The target is a phytanoyl-CoA dioxygenase family protein from a Poribacteria bacterium. Its site spans a set of largely hydrophobic strands, neighbouring helices, and loops bearing charged side chains.

Target sequence: MRERALVDALAHPQILDVIEALIGKRLRYHLCTLLVNSERKPYHIRWHRDTAADGEIPLERLLSGLRNHVQLNGALYDDETLYIVPGSHRRELTDAERTVLQETPMAEMPNQLAVKLKAGDIVFYNSRIIHKGYNLTGAKRQTLHYAVLVAPPEGTPLNDKGVESQAWLNEPNFLGSLPPRLKPLFDNWLKYG

The starting design is a 63-residue minibinder: MVVIFRGGALNPDIRRRLIRRIERAIEASGDPDLADYTIEFTDDPDDGEPAVIRRRRPDDDDD

Backbone model:
Amino acid sequence: MRERALVDALAHPQILDVIEALIGKRLRYHLCTLLVNSERKPYHIRWHRDTAADGEIPLERLLSGLRNHVQLNGALYDDETLYIVPGSHRRELTDAERTVLQETPMAEMPNQLAVKLKAGDIVFYNSRIIHKGYNLTGAKRQTLHYAVLVAPPEGTPLNDKGVESQAWLNEPNFLGSLPPRLKPLFDNWLKYG
Amino acid sequence: MVVIFRGGALNPDIRRRLIRRIERAIEASGDPDLADYTIEFTDDPDDGEPAVIRRRRPDDDDD
């Protein structure tokens, strides 16, 4: 199987057990990346909510999304790059937060917190939290970035990607060689898209 | 919700294997200053590979 190291990380019982505890057992793969930051250039990503750089998400959508997904950063080295505003994923913006997000998105945010990870630590978080990436020291930073959704309920209309349109999924029998706990996540990814 | 697992959550053997995978990708890129690249399972029908190395785009979700 190609990409065995990545597959083994995604299928690791300690990761999957936490995901299931947070959002249940009906799961769908969303994305996975290995992020590498340059040690020679500063890294600074503006404050944002995922899918809403201006931070404007209706409160009812924030609240209905509290347990519909989870995102994680797995630190390959000691890592203080992720900054969050604790609790912001479950409430509307304050006036001060709106000003930063919409006018000065590189500025300091009220109540910001650097998430300090040692190598091997994992942070699990809601992607709607106000967050940014910041590493001006050029410290070595490599991270596993992984997101999983709650799969749609049975009977939801398919958004079928089709194995034939994704030829790499059959070579060399990628789906058939996935660990048993990971296979349903990819099956649902193919079905619902 | 923010939950931190410390010590052993990312198995040390898996961590080493991921680091080696990244190192191979950096070497293959030919870019000594490679920054902000990703290795991801793609849904691009023309790639023909289960994972691709690409530079991050402005619209990628991330940190």

All structures and binding effects described here are computed, not measured. Each mutant is made from the running best, initially the starting design.

Against the target, the D43A form is predicted to perform on a par with the running best. The binder's loop aspartate forms a salt bridge with target K161, hydrogen-bonds through its backbone to Q166 and rests on W189. Alanine keeps no stable contact, suggesting that these interactions add little net benefit. D43 stays.

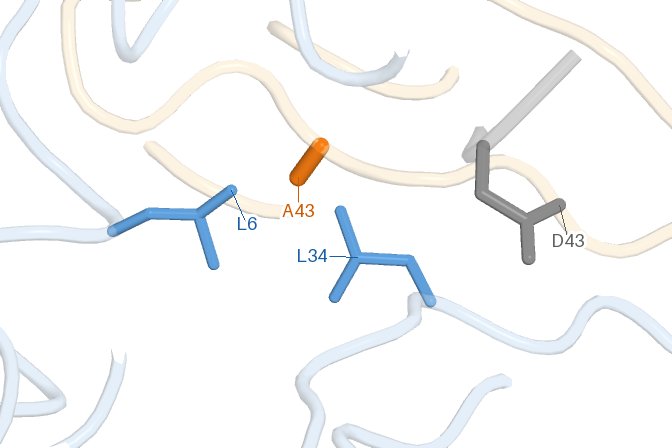
D43A with target L6 and L34, the old binder overlaid on the new pose, showing the old side chain in gray, the new in orange and target residues in blue. Only one of the repeated predictions is pictured each time, with dashes for its possible hydrogen bonds; a bond that most other predictions lack is treated as absent in the text.

N11P is predicted to improve binding. In the loop before the binder's helix, asparagine only grazes target H12, whereas proline packs against it. Binder I4 also gains contact with target V115, and binder R6 and G8 gain hydrogen bonds to target K116 and Q14, respectively. Proline restricts the backbone and may hold this segment in a fitting shape. The mutant becomes the running best.

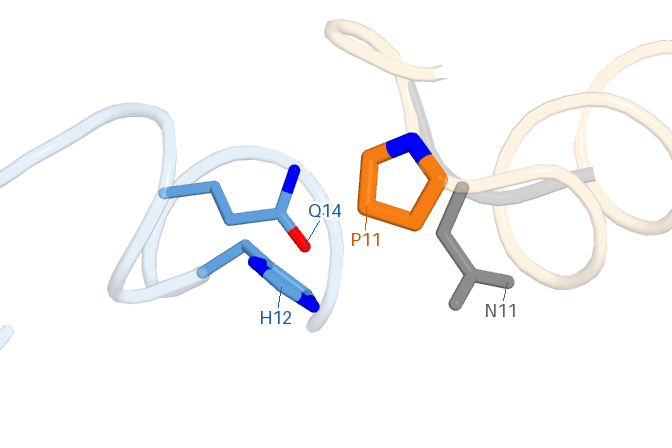
N11P beside target H12 and Q14.

What I19Y is expected to do to binding is weaken it greatly. The binder's helical isoleucine sits against target L76 and Y77. With tyrosine, the binder cannot be placed reliably, so its contacts are unknown; the larger ring plausibly does not fit. I19 is retained.

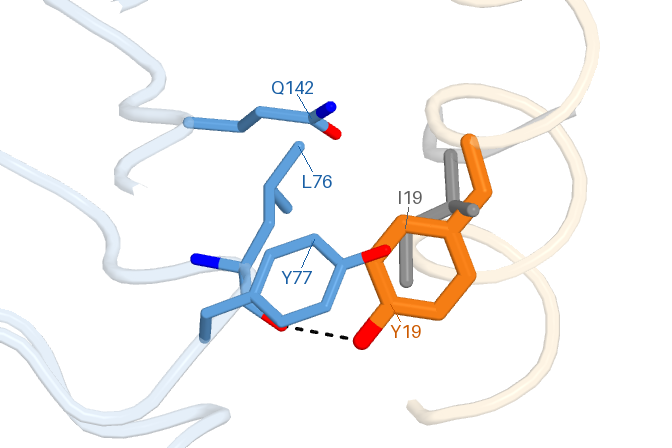
I19Y with target L76, Y77 and Q142.

Should the binder carry A51S, its predicted affinity for the target will hold steady. The loop alanine touches target E3, and serine keeps that contact while adding a hydrogen bond to it. The bond may merely replace ones to water. The replacement is not kept.

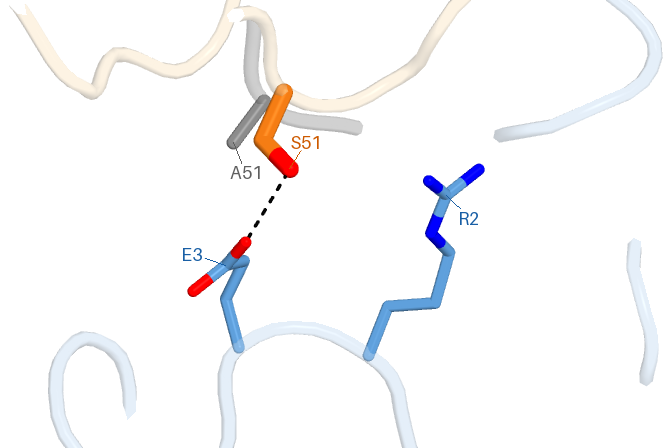
A51S near target R2 and E3.

The binder is changed by D63A, with no net effect on computed binding. Its terminal aspartate forms a salt bridge with target R141 and hydrogen bonds with Y43 and H131, none of which persists with alanine. A mobile chain end may gain little from such pairings. The running best is unchanged.

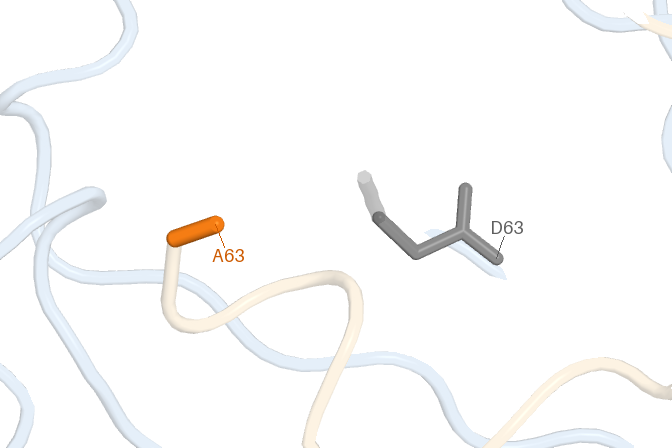
D63A, with the old binder overlaid on the new pose and no target residue close enough to draw.

Against the target, the A35G form is predicted to outperform the running best. The binder's loop alanine only brushes target V36, S38 and K41, while glycine makes a backbone-to-backbone hydrogen bond with S38. Binder D36 and T42 also gain packing against target Y43 and W168, respectively. Glycine's wider range of backbone angles probably lets the loop settle closer. A35G is carried forward.

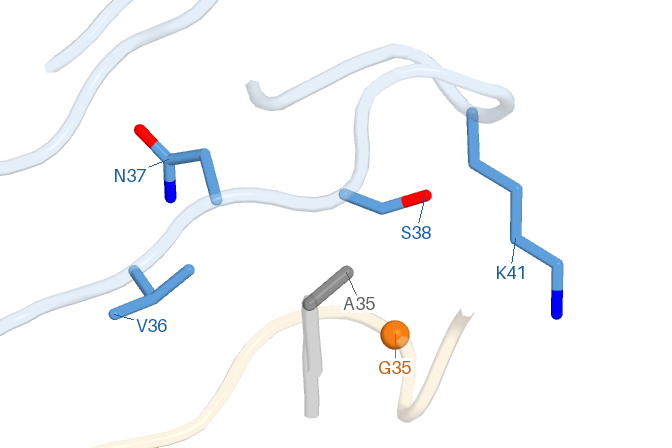
A35G alongside target V36, N37, S38 and K41.

T38V weakens modelled binding. On the binder's second strand, threonine and valine both lie against target T33 and L35, while binder R56 moves from target L35 to Y43. These contacts do not clearly explain the loss, although the similar shapes of the two side chains suggest that the hydroxyl matters. T38 stays.

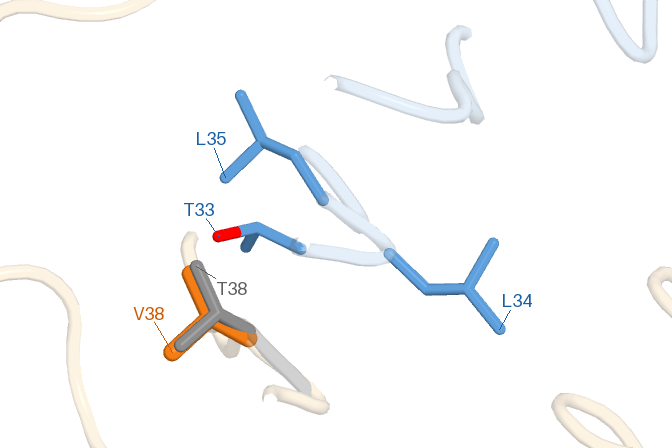
T38V against target T33, L34 and L35.

What R56G does to predicted binding is leave it as is. The binder's loop arginine leans on target L35, and glycine has no lasting contact. However, binder P58 takes over at target L35, and binder R57 reaches target P42 and I45, which may compensate. The mutant is set aside.

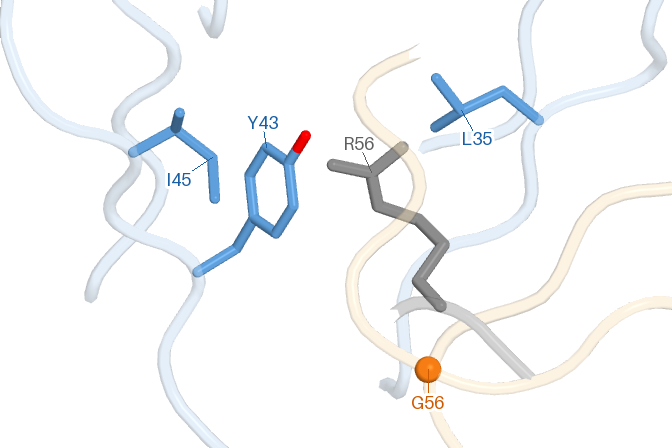
R56G with target L35, Y43 and I45.

Should the binder carry L34P, its affinity for the target is expected to rise. Neither residue at this loop position contacts the target steadily, so the effect appears indirect. Neighbouring binder D33 gains a hydrogen bond to the backbone of target R40, and binder F41 exchanges contact with target C32 for V7. Proline may preorganize the loop, outweighing the contacts lost elsewhere. L34P joins the running best.

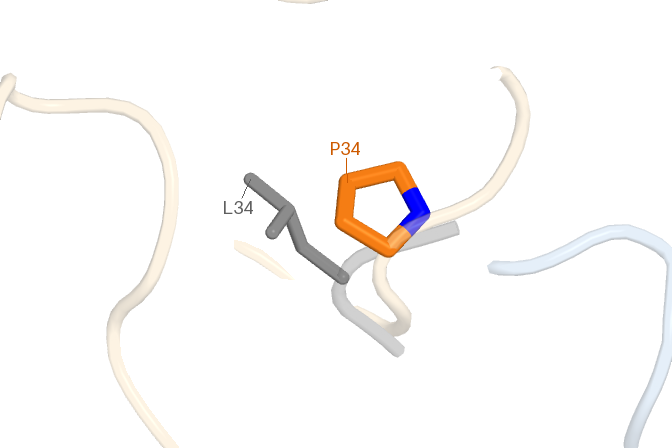
L34P, with no target residue near enough to be shown.

The binder is changed by D61P, and what follows for predicted binding is impairment. This tail aspartate lies against target D50, a pairing of like charges that looks unfavorable. Proline removes the charge but only skims target L31, D50, Q71 and H145. Its rigidity may distort the tail, and the salt bridge from binder D36 to target K41 also disappears. D61 is retained.

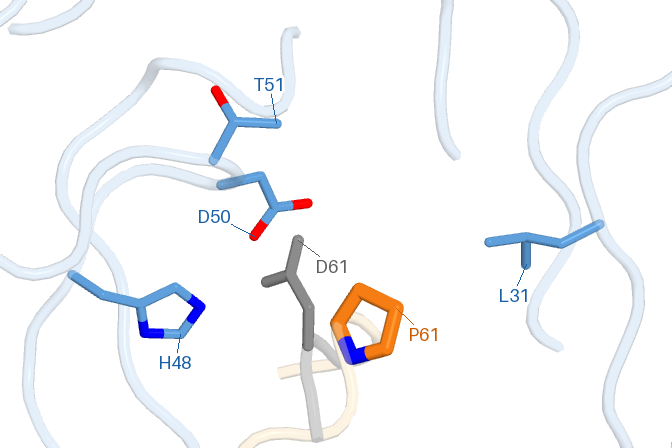
D61P among target L31, H48, D50 and T51.

Against the target, the D31F form is predicted to perform far worse than the running best. The binder's loop aspartate forms a salt bridge with target R40, whereas phenylalanine finds no stable partner. Binder D33 also loses its hydrogen bonds to the backbone of target E39 and R40, suggesting that D31 helps anchor the surrounding loop. The replacement is discarded.

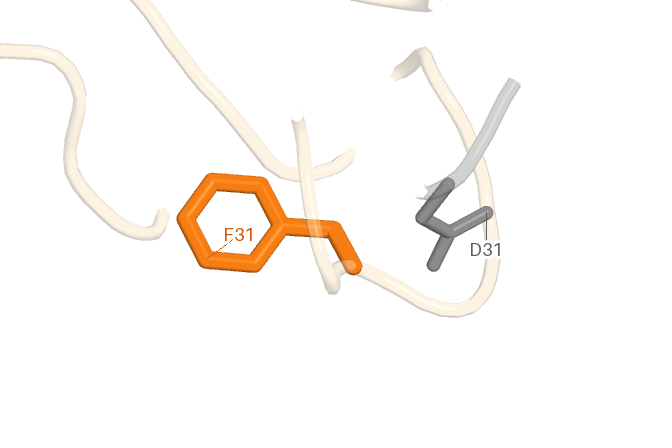
D31F, with the old binder superposed on the new pose and no target residue in drawing range.

D31P greatly weakens computed binding. Proline likewise gives up the salt bridge to target R40 and makes no steady contact. Since a compact residue and a bulky one both fare poorly, the missing carboxylate is the likeliest shared cause. The binder keeps D31.

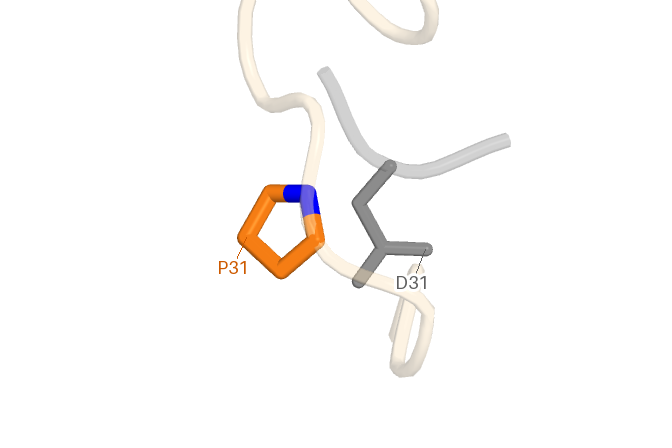
D31P, with the old binder laid over the new pose and no target residue close enough to show.

What R15Y does to modelled binding is weaken it sharply. The binder's helical arginine packs against target L76 and hydrogen-bonds to its backbone. The mutant yields no trustworthy bound arrangement; presumably a rigid aromatic side chain cannot reproduce arginine's reach and bonding geometry. R15 stays.

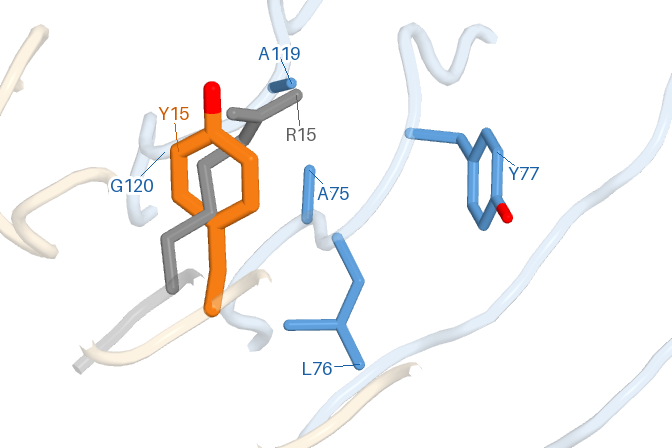
R15Y with target A75, L76, Y77, A119 and G120.

Should the binder carry R17K, its affinity is predicted to hold steady. Arginine on the helix rests against target A5 and D8 and forms a salt bridge with D8. Lysine loses the packing but preserves the bridge, so a positive charge may suffice here. The replacement is not adopted.

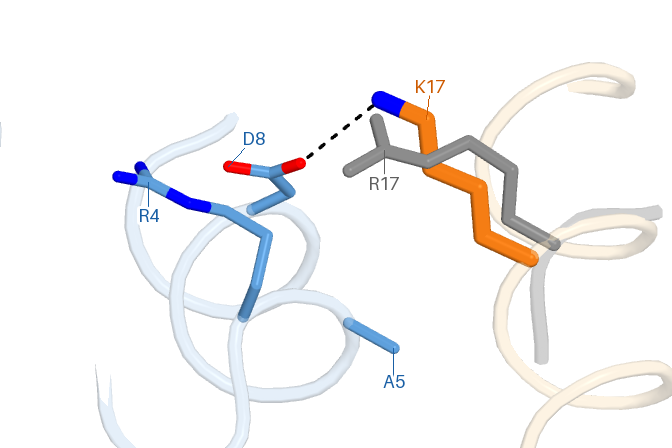
R17K beside target R4, A5 and D8.

The binder is changed by D63E, and no net effect on binding is predicted. In the running best, the terminal aspartate touches target L82 and hydrogen-bonds with Y125, H131 and R141. Glutamate instead engages target G133 and forms a salt bridge with R141. Together with the alanine result, this points to a tolerant terminus. D63 remains.

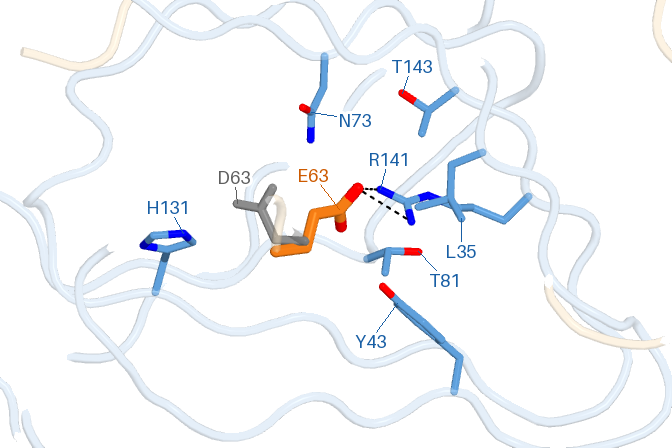
D63E with nearby target residues, including Y43, N73, H131 and R141.

Against the target, the I14K form is expected to perform far worse than the running best. Isoleucine, early in the binder's helix, nestles against target D8, A9 and H12. Lysine instead touches target A5 and forms a salt bridge with D8, while the pose shifts and binder M1 loses contact with target F124, Y125 and N126. The new charge pair apparently cannot replace the nonpolar packing that positions the helix. I14 is retained.

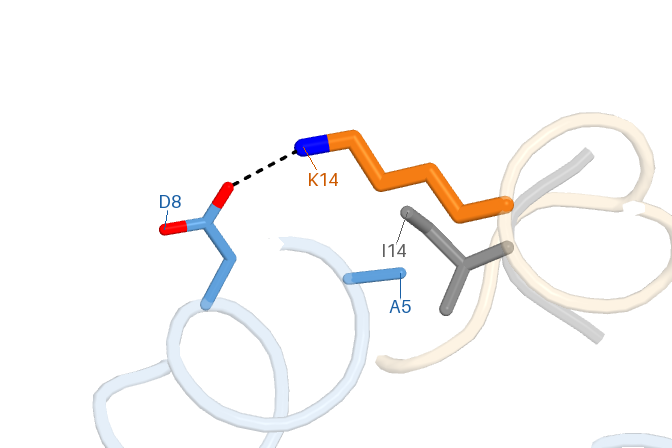
I14K with target A5 and D8, the old binder overlaid on the new pose.

R21F is predicted to weaken binding. The binder's helical arginine forms a salt bridge with target E3, whereas phenylalanine lies against target E3 and L34. Binder F41 also loses contact with target E3. The aromatic packing seems a poor exchange for charge complementarity, and R21 stays.

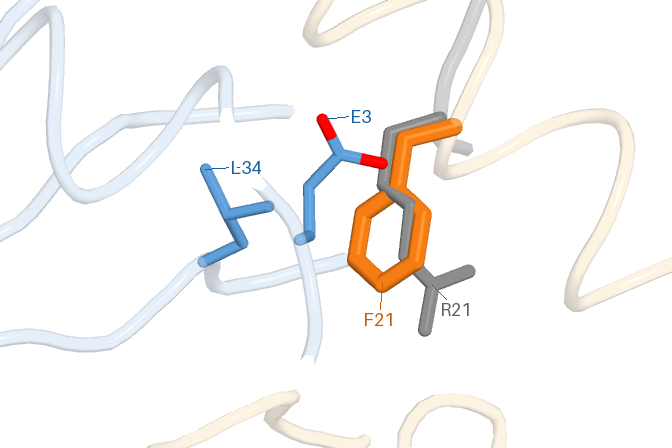
R21F next to target E3 and L34.

The overall best design carries N11P, L34P and A35G. It has a confidently modelled interface and is predicted to bind far better than the starting design.

Final sequence: MVVIFRGGALPPDIRRRLIRRIERAIEASGDPDPGDYTIEFTDDPDDGEPAVIRRRRPDDDDD

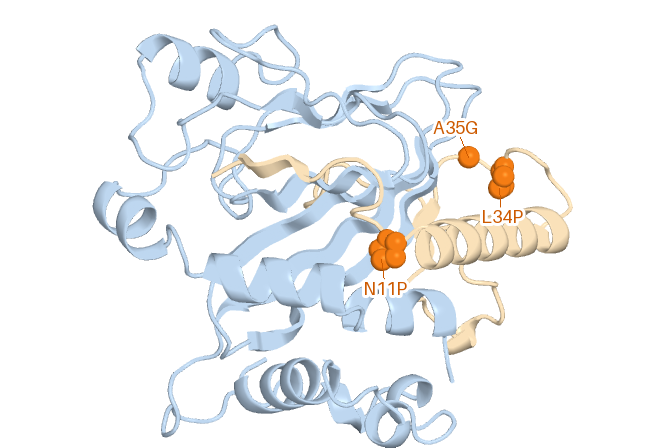
The whole final complex, with the target in pale blue, the binder in pale orange and the replacements N11P, L34P and A35G as orange spheres.

The predictions favor a binder that combines backbone pairing with closely fitted hydrophobic side chains. Binder V3 and F5 pair with target F124 and I122, and binder Y37 and I39 with target V36 and L34. Binder L10, L18 and I22 add aliphatic packing, and binder F41 sits among target Y29, W168, F174 and F186, although none of these positions is tested by replacement. On the binder's helix, the favored residues are isoleucine at 14 and 19, arginine at 15 and 21, and either arginine or lysine at 17. Elsewhere they are aspartate at 31, facing target R40, and threonine at 38.

The predicted gains come from binder residues that shape loops: proline at 11 and 34, and glycine at 35. Proline is not favored everywhere, however, and is best avoided at 31 and 61. The predictions also disfavor the aromatic replacements at 15, 19, 21 and 31, and lysine at 14. Binder positions 43, 51, 56 and 63 tolerate the replacements examined, so a contact gained or lost there need not change predicted binding.